User: The target is a leucine-rich repeat domain-containing protein from Emiliania huxleyi.

Target sequence: MERWEGGEEEEEEGEEEGEEEEGPAYPIDEGGHALVPNGVIALEGGAFYECSTLTSITLPDSLTAIGDEAFNGCDYLTAVTLPDSLASISERAFGGCSALTSLTLPDSLTSGGGCRL

Starting binder: SQKEKDKFEAEILMGIIEVLKNFKKNGNVKIAKEQLEKLKELLEKYDDKDFNYLYSIIDNHIKKIESQ

In silico complex, binder last:
């Protein structure tokens, strides 16, 4: 009869805190594209702060707010299509986006419009 | 001040978005163009090179809605 020796001391290190390694809130691929997942309601402040590799982004239909400095310093970002649901853009959200020439809404009204009441 | 500049920039961006939303709803080229030109006038009074990208965005939209 042998006692189980559970050798795994669970260590709940609160890792949310430690390093302020600033990276993008969402991954930027090799082509400089980022995809913000469906269901995200707001980009947090500084989501892509000084992400000089970012050239394009896809924002979900659910997004209503862009936080302070969310794209600040994205020097190579050239175009953004903002969702129809967007209600606020905070300060310096596109500050330093010197290459940005196109900021527009989606042409399509209805990626789900047939279900609307 | 820098705070006022940041607020002005955000207001212009939201103004552009509002014009585009209204244009999607009603298709009124004349009103949309007038509103975009007014925003561009406000930028000219501020005269800050940090806002040059806003000119490009506004001009692109004026051309786009005129082609409709």
């Amino acid at each position: 009869m042998e006692r189980w020796e559970g050798g795994e001391e669970e260590e709940e290190e609160g890792e949310e805190e430690g390093e302020e390694e600033e990276g993008p809130a969402y991954p930027i691929d090799e082509g400089g594209h980022a995809l913000v997942p469906n269901g995200v309601i707001a980009l947090e402040g500084g989501a892509f702060y000084e992400c000089s590799t970012l050239t394009s982004i896809t924002l979900p239909d659910s997004l209503t707010a862009i936080g302070d400095e969310a794209f600040n310093g994205c020097d190579y970002l050239t175009a953004v299509t903002l969702p129809d649901s967007l209600a606020s853009i905070s300060e310096r959200a596109f500050g330093g986006c010197s290459a940005l020439t196109s900021l527009t809404l989606p042409d399509s009204l209805t990626s789900g419009g047939g279900c609307r009441l | 001040s820098q705070k006022e500049k940041d607020k002005f920039e955000a207001e212009i961006l939201m103004g552009i978005i509002e014009v585009l939303k209204n244009f999607k709803k009603n298709g009124n080229v004349k009103i949309a163009k007038e509103q975009l030109e007014k925003l561009k006038e406000l930028l000219e009074k501020y005269d800050d090179k940090d806002f040059n990208y806003l000119y490009s965005i506004i001009d692109n939209h004026i051309k786009k809605i005129e082609s409709q």

Reply: Every structure and binding outcome here is predicted by modelling, not measured.

User: The first design swaps Lys64→Arg in the binder's third helix, where the lysine grazes the target's Thr104. Is that predicted to compromise binding?

Reply: No, it about matches the starting design, which remains the template for further swaps. Arginine keeps the positive charge and only brushes the target's Arg116 and Leu117, while binder Lys24 loses its packing against target Leu105.

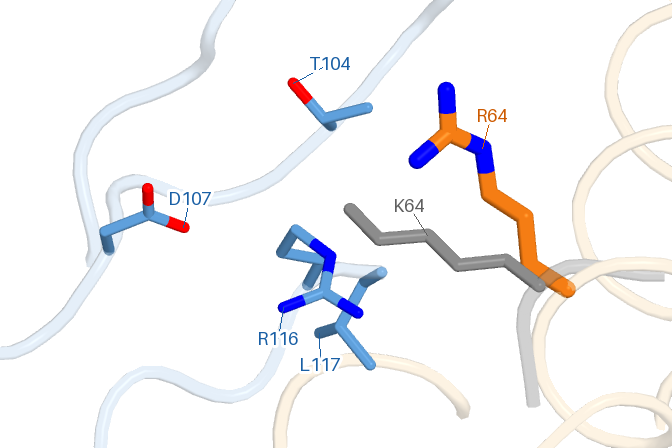
Lys64→Arg near target Thr104, Asp107, Arg116 and Leu117, with the old side chain gray, the new one orange and target residues blue. Here and below, any dashes link polar atoms that lie close in one sampled model; a bond that most other predictions lack is treated as absent in the text.

User: Met14, in the first helix, lies against the target's Ala87, Ser88 and Ile89. Is the Met14→Phe design a stronger binder in the prediction?

Reply: No, it's weaker. The ring keeps Ser88 and Ile89 but loses Ala87. Binder Lys21 also loses its hydrogen bonds to the backbone of target Asp84 and Leu86, and binder Leu20 leaves target Leu105. A rigid ring may fit less well than flexible methionine.

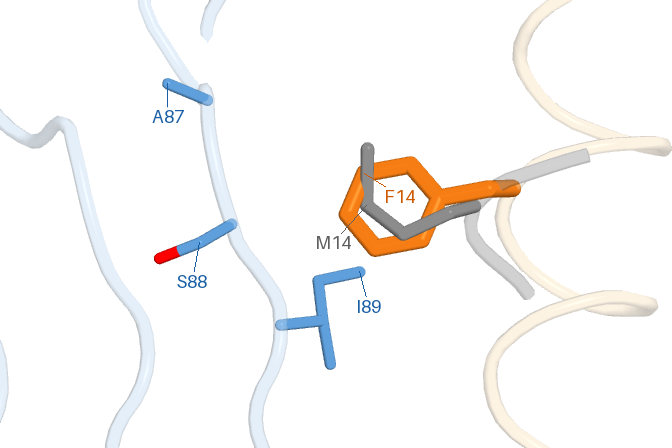
Met14→Phe beside target Ala87, Ser88 and Ile89.

User: Leu20 rests on the target's Leu105, and Ile57 on its Leu100, Thr101 and Leu103. In the model, do Leu20→Phe and Ile57→Tyr together tighten or loosen the complex?

Reply: They loosen it greatly, leaving no reliable bound arrangement to inspect. The aromatic rings may crowd places suited to smaller side chains, but neither swap can be blamed individually.

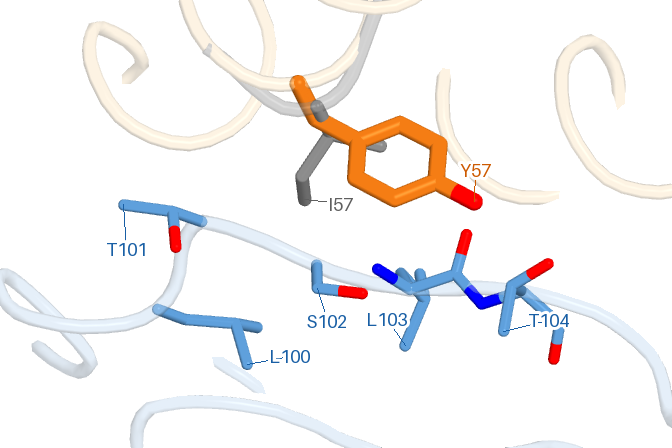
Ile57→Tyr, overlaid on the earlier design's pose, with target Leu100, Thr101, Ser102, Leu103 and Thr104.

User: Ile17, in the first helix, sits against the target's Leu82. With Ile17→Val, is the binder expected to hold on as well as before?

Reply: Yes, and even better, so this becomes the template. Valine only skims the target's Leu82, Ile89 and Leu105, but binder Leu20 now also meets target Thr104, and binder Phe23 meets target Leu117. The smaller side chain may let its neighbours settle closer.

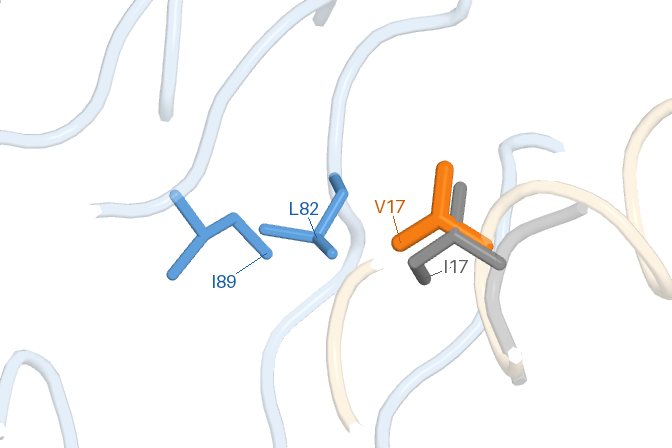
Ile17→Val near target Leu82 and Ile89.

User: Lys7 makes only glancing contact with the target's Glu91. Does Lys7→Arg compromise predicted binding relative to the new template?

Reply: No, it roughly matches it, and lysine stays. Arginine touches Glu91 just as lightly. Despite the opposite charges, neither residue forms a salt bridge there.

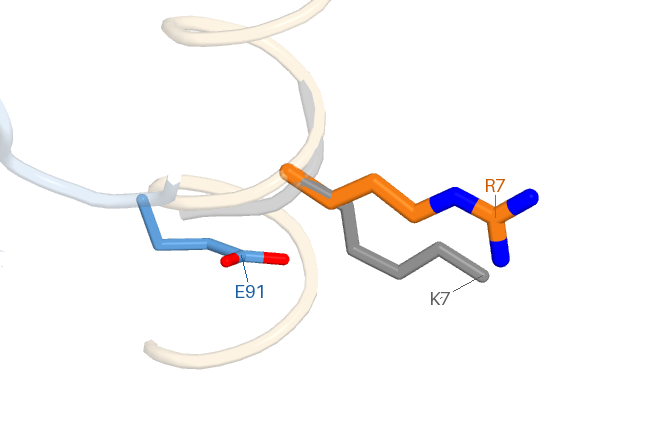
Lys7→Arg beside target Glu91.

User: Asp6 lies against the target's Glu91 and Arg92, forming a salt bridge with the arginine, while Glu9 brushes the target's Arg92 and Gly95. Do Asp6→Glu and Glu9→Tyr make a stronger binder in the model?

Reply: No, a far weaker one, with no dependable docked structure. Lengthening one acid could upset the salt bridge, and replacing the other removes negative charge near Arg92. Either or both could be responsible.

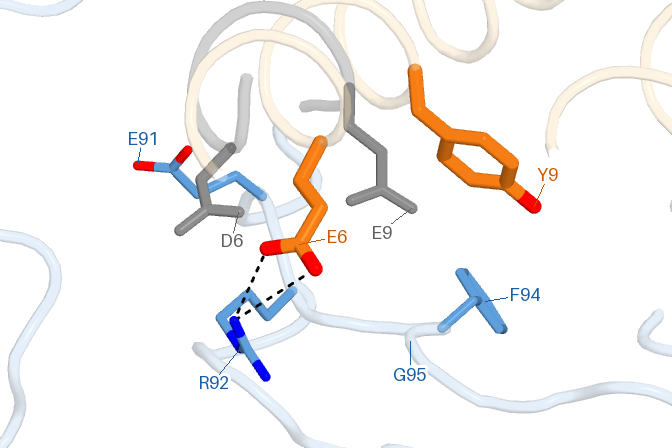
Asp6→Glu and Glu9→Tyr with target Glu91, Arg92, Phe94 and Gly95.

User: Lys5, early in the first helix, has no lasting contact with the target. Does Lys5→Ala tighten or loosen the modelled complex?

Reply: It loosens it. Alanine makes no lasting contact either, so the interface doesn't explain the loss.

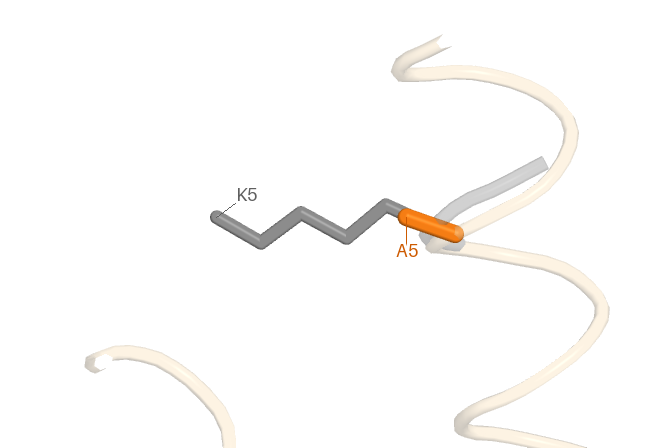
Lys5→Ala, with no target residue close enough to draw.

User: In the template, His61 hydrogen-bonds to the backbone of target Leu103 and leans on target Leu117, while Lys64 grazes the target's Arg116 and Leu117. With His61→Asn and Lys64→Arg, is the binder predicted to hold on as well?

Reply: Yes, and better still, so both swaps enter the template. Asn61 keeps the backbone hydrogen bond, and Arg64 settles against target Thr104. Position 61 and binder Phe23 both give up their packing against Leu117. A compact amide may suit this strand backbone better than a ring. Lys64→Arg alone made little difference earlier, which hints at Asn61, but the asparagine hasn't been tried by itself.

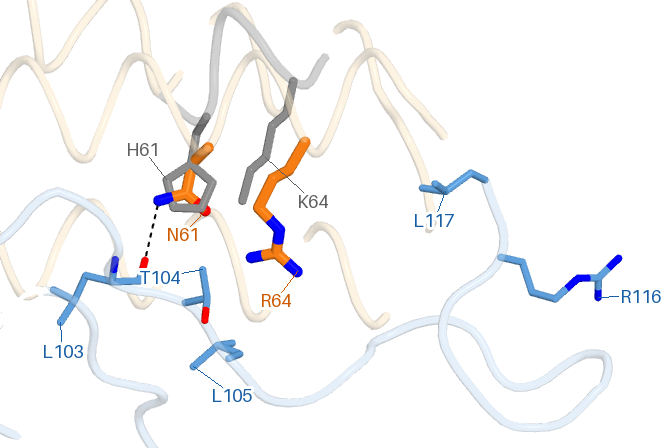
His61→Asn and Lys64→Arg with target Leu103, Thr104, Leu105, Arg116 and Leu117.

User: Leu20 now nestles against the target's Thr104 and Leu105. Is Leu20→Ile expected to compromise binding?

Reply: Yes, severely. Isoleucine keeps Leu105 but loses Thr104. It has leucine's size and greasiness but branches closer to the backbone, so precise shape seems to matter here.

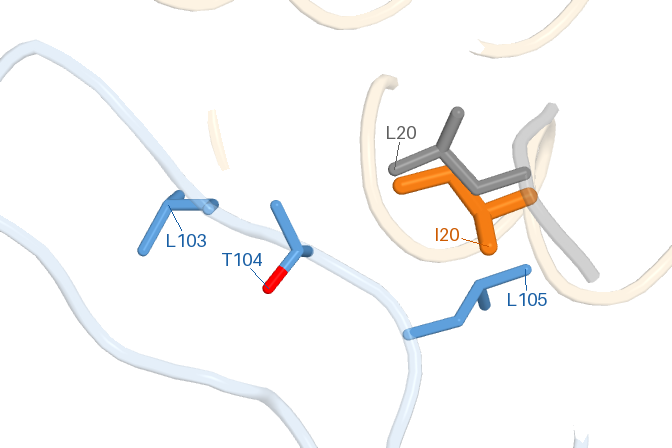
Leu20→Ile beside target Leu103, Thr104 and Leu105.

User: Ala10 lightly touches the target's Ile89, Ser90 and Glu91. Is the Ala10→Glu design predicted to be a stronger binder?

Reply: No, it's weaker. Glutamate makes the same faint contacts, and binder Asp6 loses its packing against Glu91. A larger, negative side chain is probably unwelcome beside the target's own glutamate.

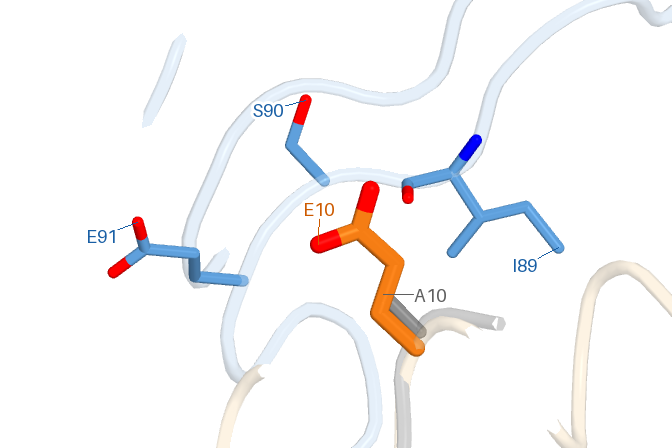
Ala10→Glu near target Ile89, Ser90 and Glu91.

User: Arg64 rests against the target's Thr104. In the model, does Arg64→Asn tighten or loosen the complex?

Reply: Neither; the modelled binding is about the same, and arginine stays. Asparagine only skims Thr104, which suggests that neither close packing nor positive charge matters much at this position.

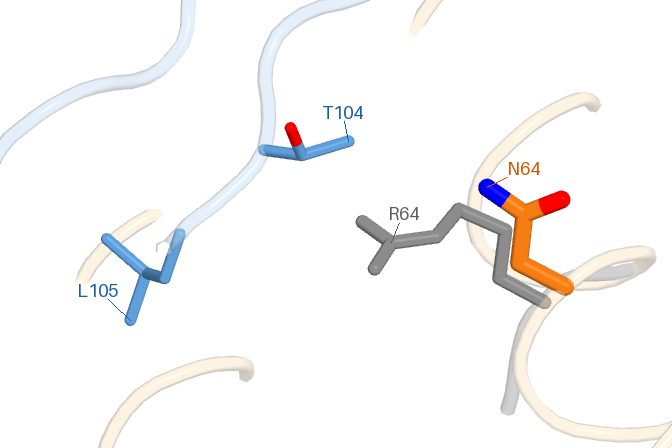
Arg64→Asn near target Thr104 and Leu105.

User: Gln2 brushes the target's Arg92, and Met14 covers its Ala87, Ser88 and Ile89. With Gln2→Trp and Met14→Thr, does the modelled binder hold on as well as before?

Reply: No, it holds on less well. Tryptophan finds no stable contact, and threonine just grazes Ile89. Threonine is probably too short to cover methionine's patch, though the tryptophan could also contribute.

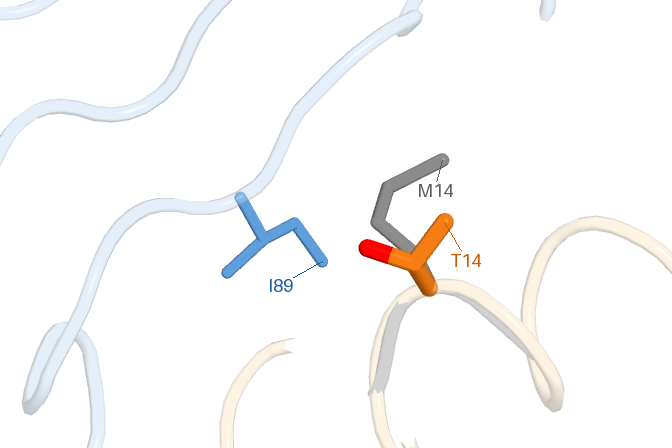
Met14→Thr near target Ile89, with the old binder overlaid on the new pose.

User: In the third helix, Tyr53 sits against the target's Phe94 and Leu100, and Asn60 hydrogen-bonds to the backbone of target Thr101. Do Tyr53→Phe and Asn60→Ser compromise predicted binding?

Reply: Yes, badly. Phenylalanine keeps the ring's contacts, but serine loses the hydrogen bond and only brushes the target's Thr101 and Ser102, probably for lack of reach. This design alone can't divide the loss between the swaps.

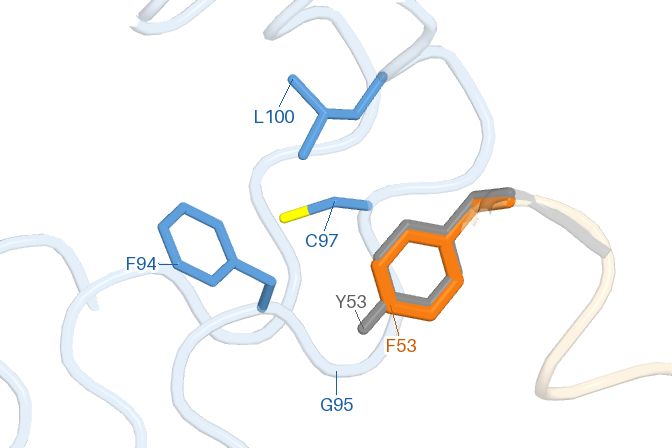
Tyr53→Phe with target Phe94, Gly95, Cys97 and Leu100.

User: In the current template, Lys7 lies against the target's Glu91. Is the Lys7→Phe design expected to bind more strongly?

Reply: No, it binds about as well in the model, so lysine stays. The ring only grazes Glu91. With lysine, arginine and phenylalanine all faring alike, this position seems to need no particular charge.

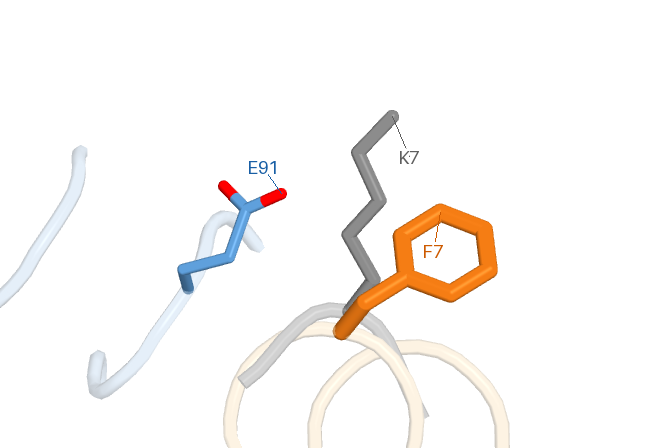
Lys7→Phe beside target Glu91.

User: Leu13 meets the target's hydrophobic Ile89 and Phe94. Does Leu13→Val tighten or loosen the predicted complex?

Reply: It loosens it. Valine touches the same residues, so the contacts offer no clear cause. It may fill the space less completely, and it is generally less favourable in a helix.

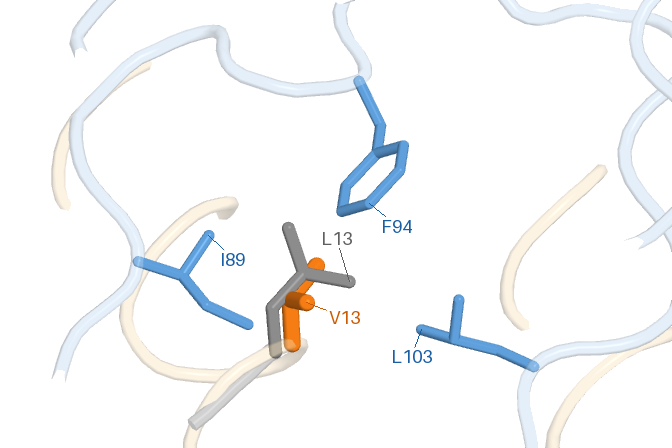
Leu13→Val with target Ile89, Phe94 and Leu103.

User: Met14 still spans the target's Ala87, Ser88 and Ile89. With Met14→Phe on the current template, is the binder predicted to hold on as well?

Reply: No, it again holds on less well. This time the ring keeps all of methionine's partners, so the contacts lost earlier can't be the whole explanation. Methionine's flexibility may simply suit this loop better.

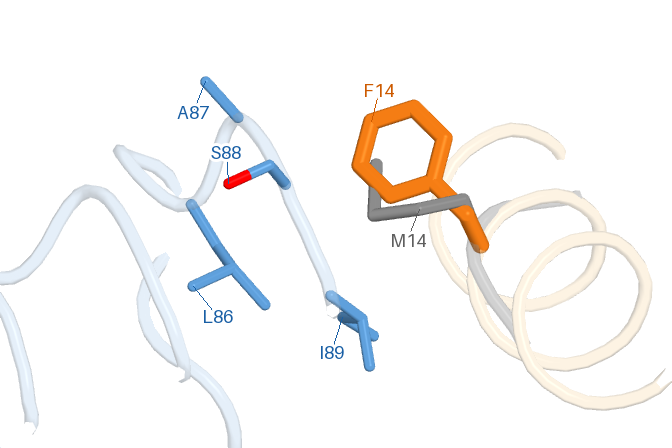
Met14→Phe with target Leu86, Ala87, Ser88 and Ile89.

User: Does Leu20→Tyr, replacing the leucine against the target's Thr104 and Leu105, compromise binding in the model?

Reply: Yes, by a large margin. Like isoleucine, tyrosine keeps Leu105 and loses Thr104. Together with the earlier design containing Phe20, this suggests a site closely fitted to leucine's shape.

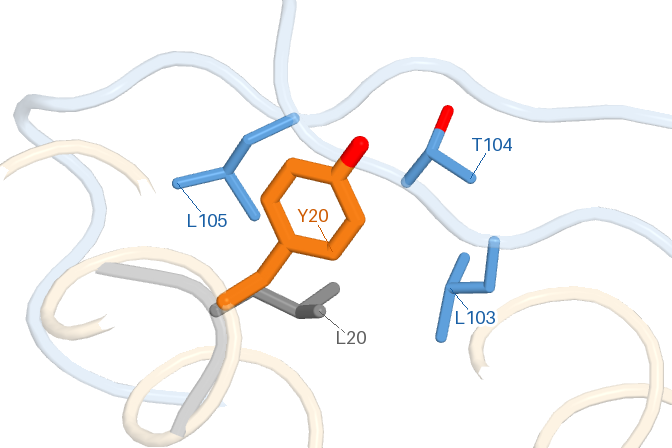
Leu20→Tyr beside target Leu103, Thr104 and Leu105.

User: What about Tyr53→Phe alone, where the tyrosine rests on the target's Phe94 and Leu100? Is that a stronger binder in the prediction?

Reply: No, it's weaker. The ring keeps those contacts, and binder Glu9 even gains a hydrogen bond to the backbone of target Gly95. The hydroxyl appears to help, though the contacts don't show how. The loss was larger with Asn60→Ser included, suggesting that Asn60 matters too.

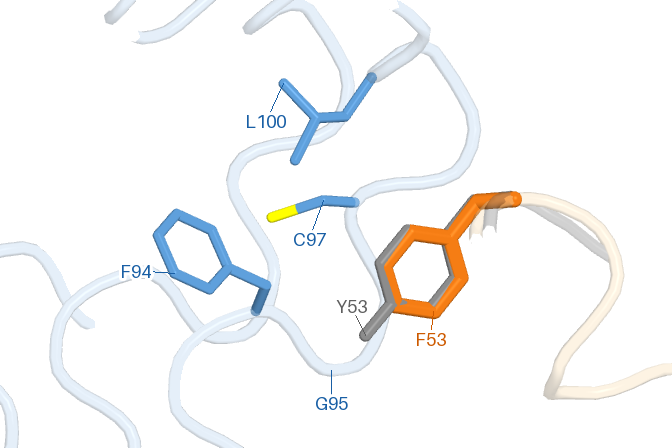
Tyr53→Phe on its own, with target Phe94, Gly95, Cys97 and Leu100.

User: Which design is best overall?

Reply: The template carrying Ile17→Val, His61→Asn and Lys64→Arg. It is predicted to bind far better than the starting design, and its interface is modelled with confidence.

Final binder: SQKEKDKFEAEILMGIVEVLKNFKKNGNVKIAKEQLEKLKELLEKYDDKDFNYLYSIIDNNIKRIESQ

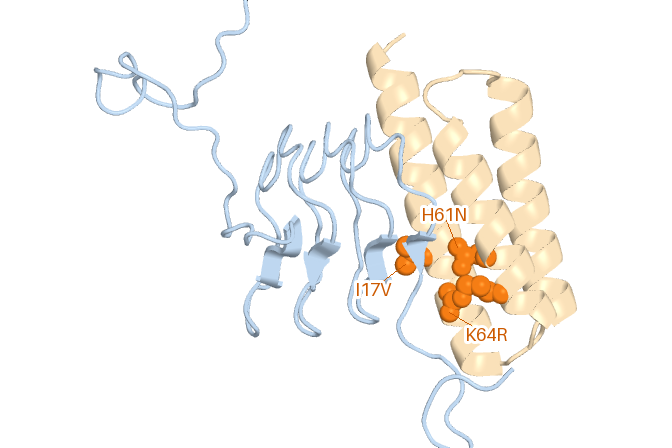
The whole final complex, with the target pale blue, the binder pale orange and the side chains that differ from the start as orange spheres.

User: What does this target want from a binder?

Reply: The predictions favor two helices that bring well-fitted hydrophobic side chains to the target and hydrogen-bond to its backbone. On the first helix, they favor Leu13 against target Ile89 and Phe94, flexible Met14 across target Ala87 to Ile89, a small valine at 17, and especially Leu20 against target Thr104 and Leu105. Polar contacts flank this patch: binder Asp6 pairs with target Arg92, binder Lys24 pairs with target Asp84, and binder Lys21 reaches the backbone of target Asp84 and Leu86. None of these charged residues was swapped alone.

On the third helix, the predictions favor Tyr53, with its hydroxyl, against target Phe94 and Leu100, and Ile57 against target Leu100, Thr101 and Leu103. Asparagines at 60 and 61 bond to the backbone of target Thr101 and Leu103. The evidence for positions 57, 60 and 61 comes only from paired swaps.

Binder positions 7 and 64 tolerate the substitutions tried. The predictions argue against aromatic rings at 14 or 20, isoleucine at 20, valine at 13, glutamate at 10 and alanine at 5. Overall, they favor a close match in shape over added bulk.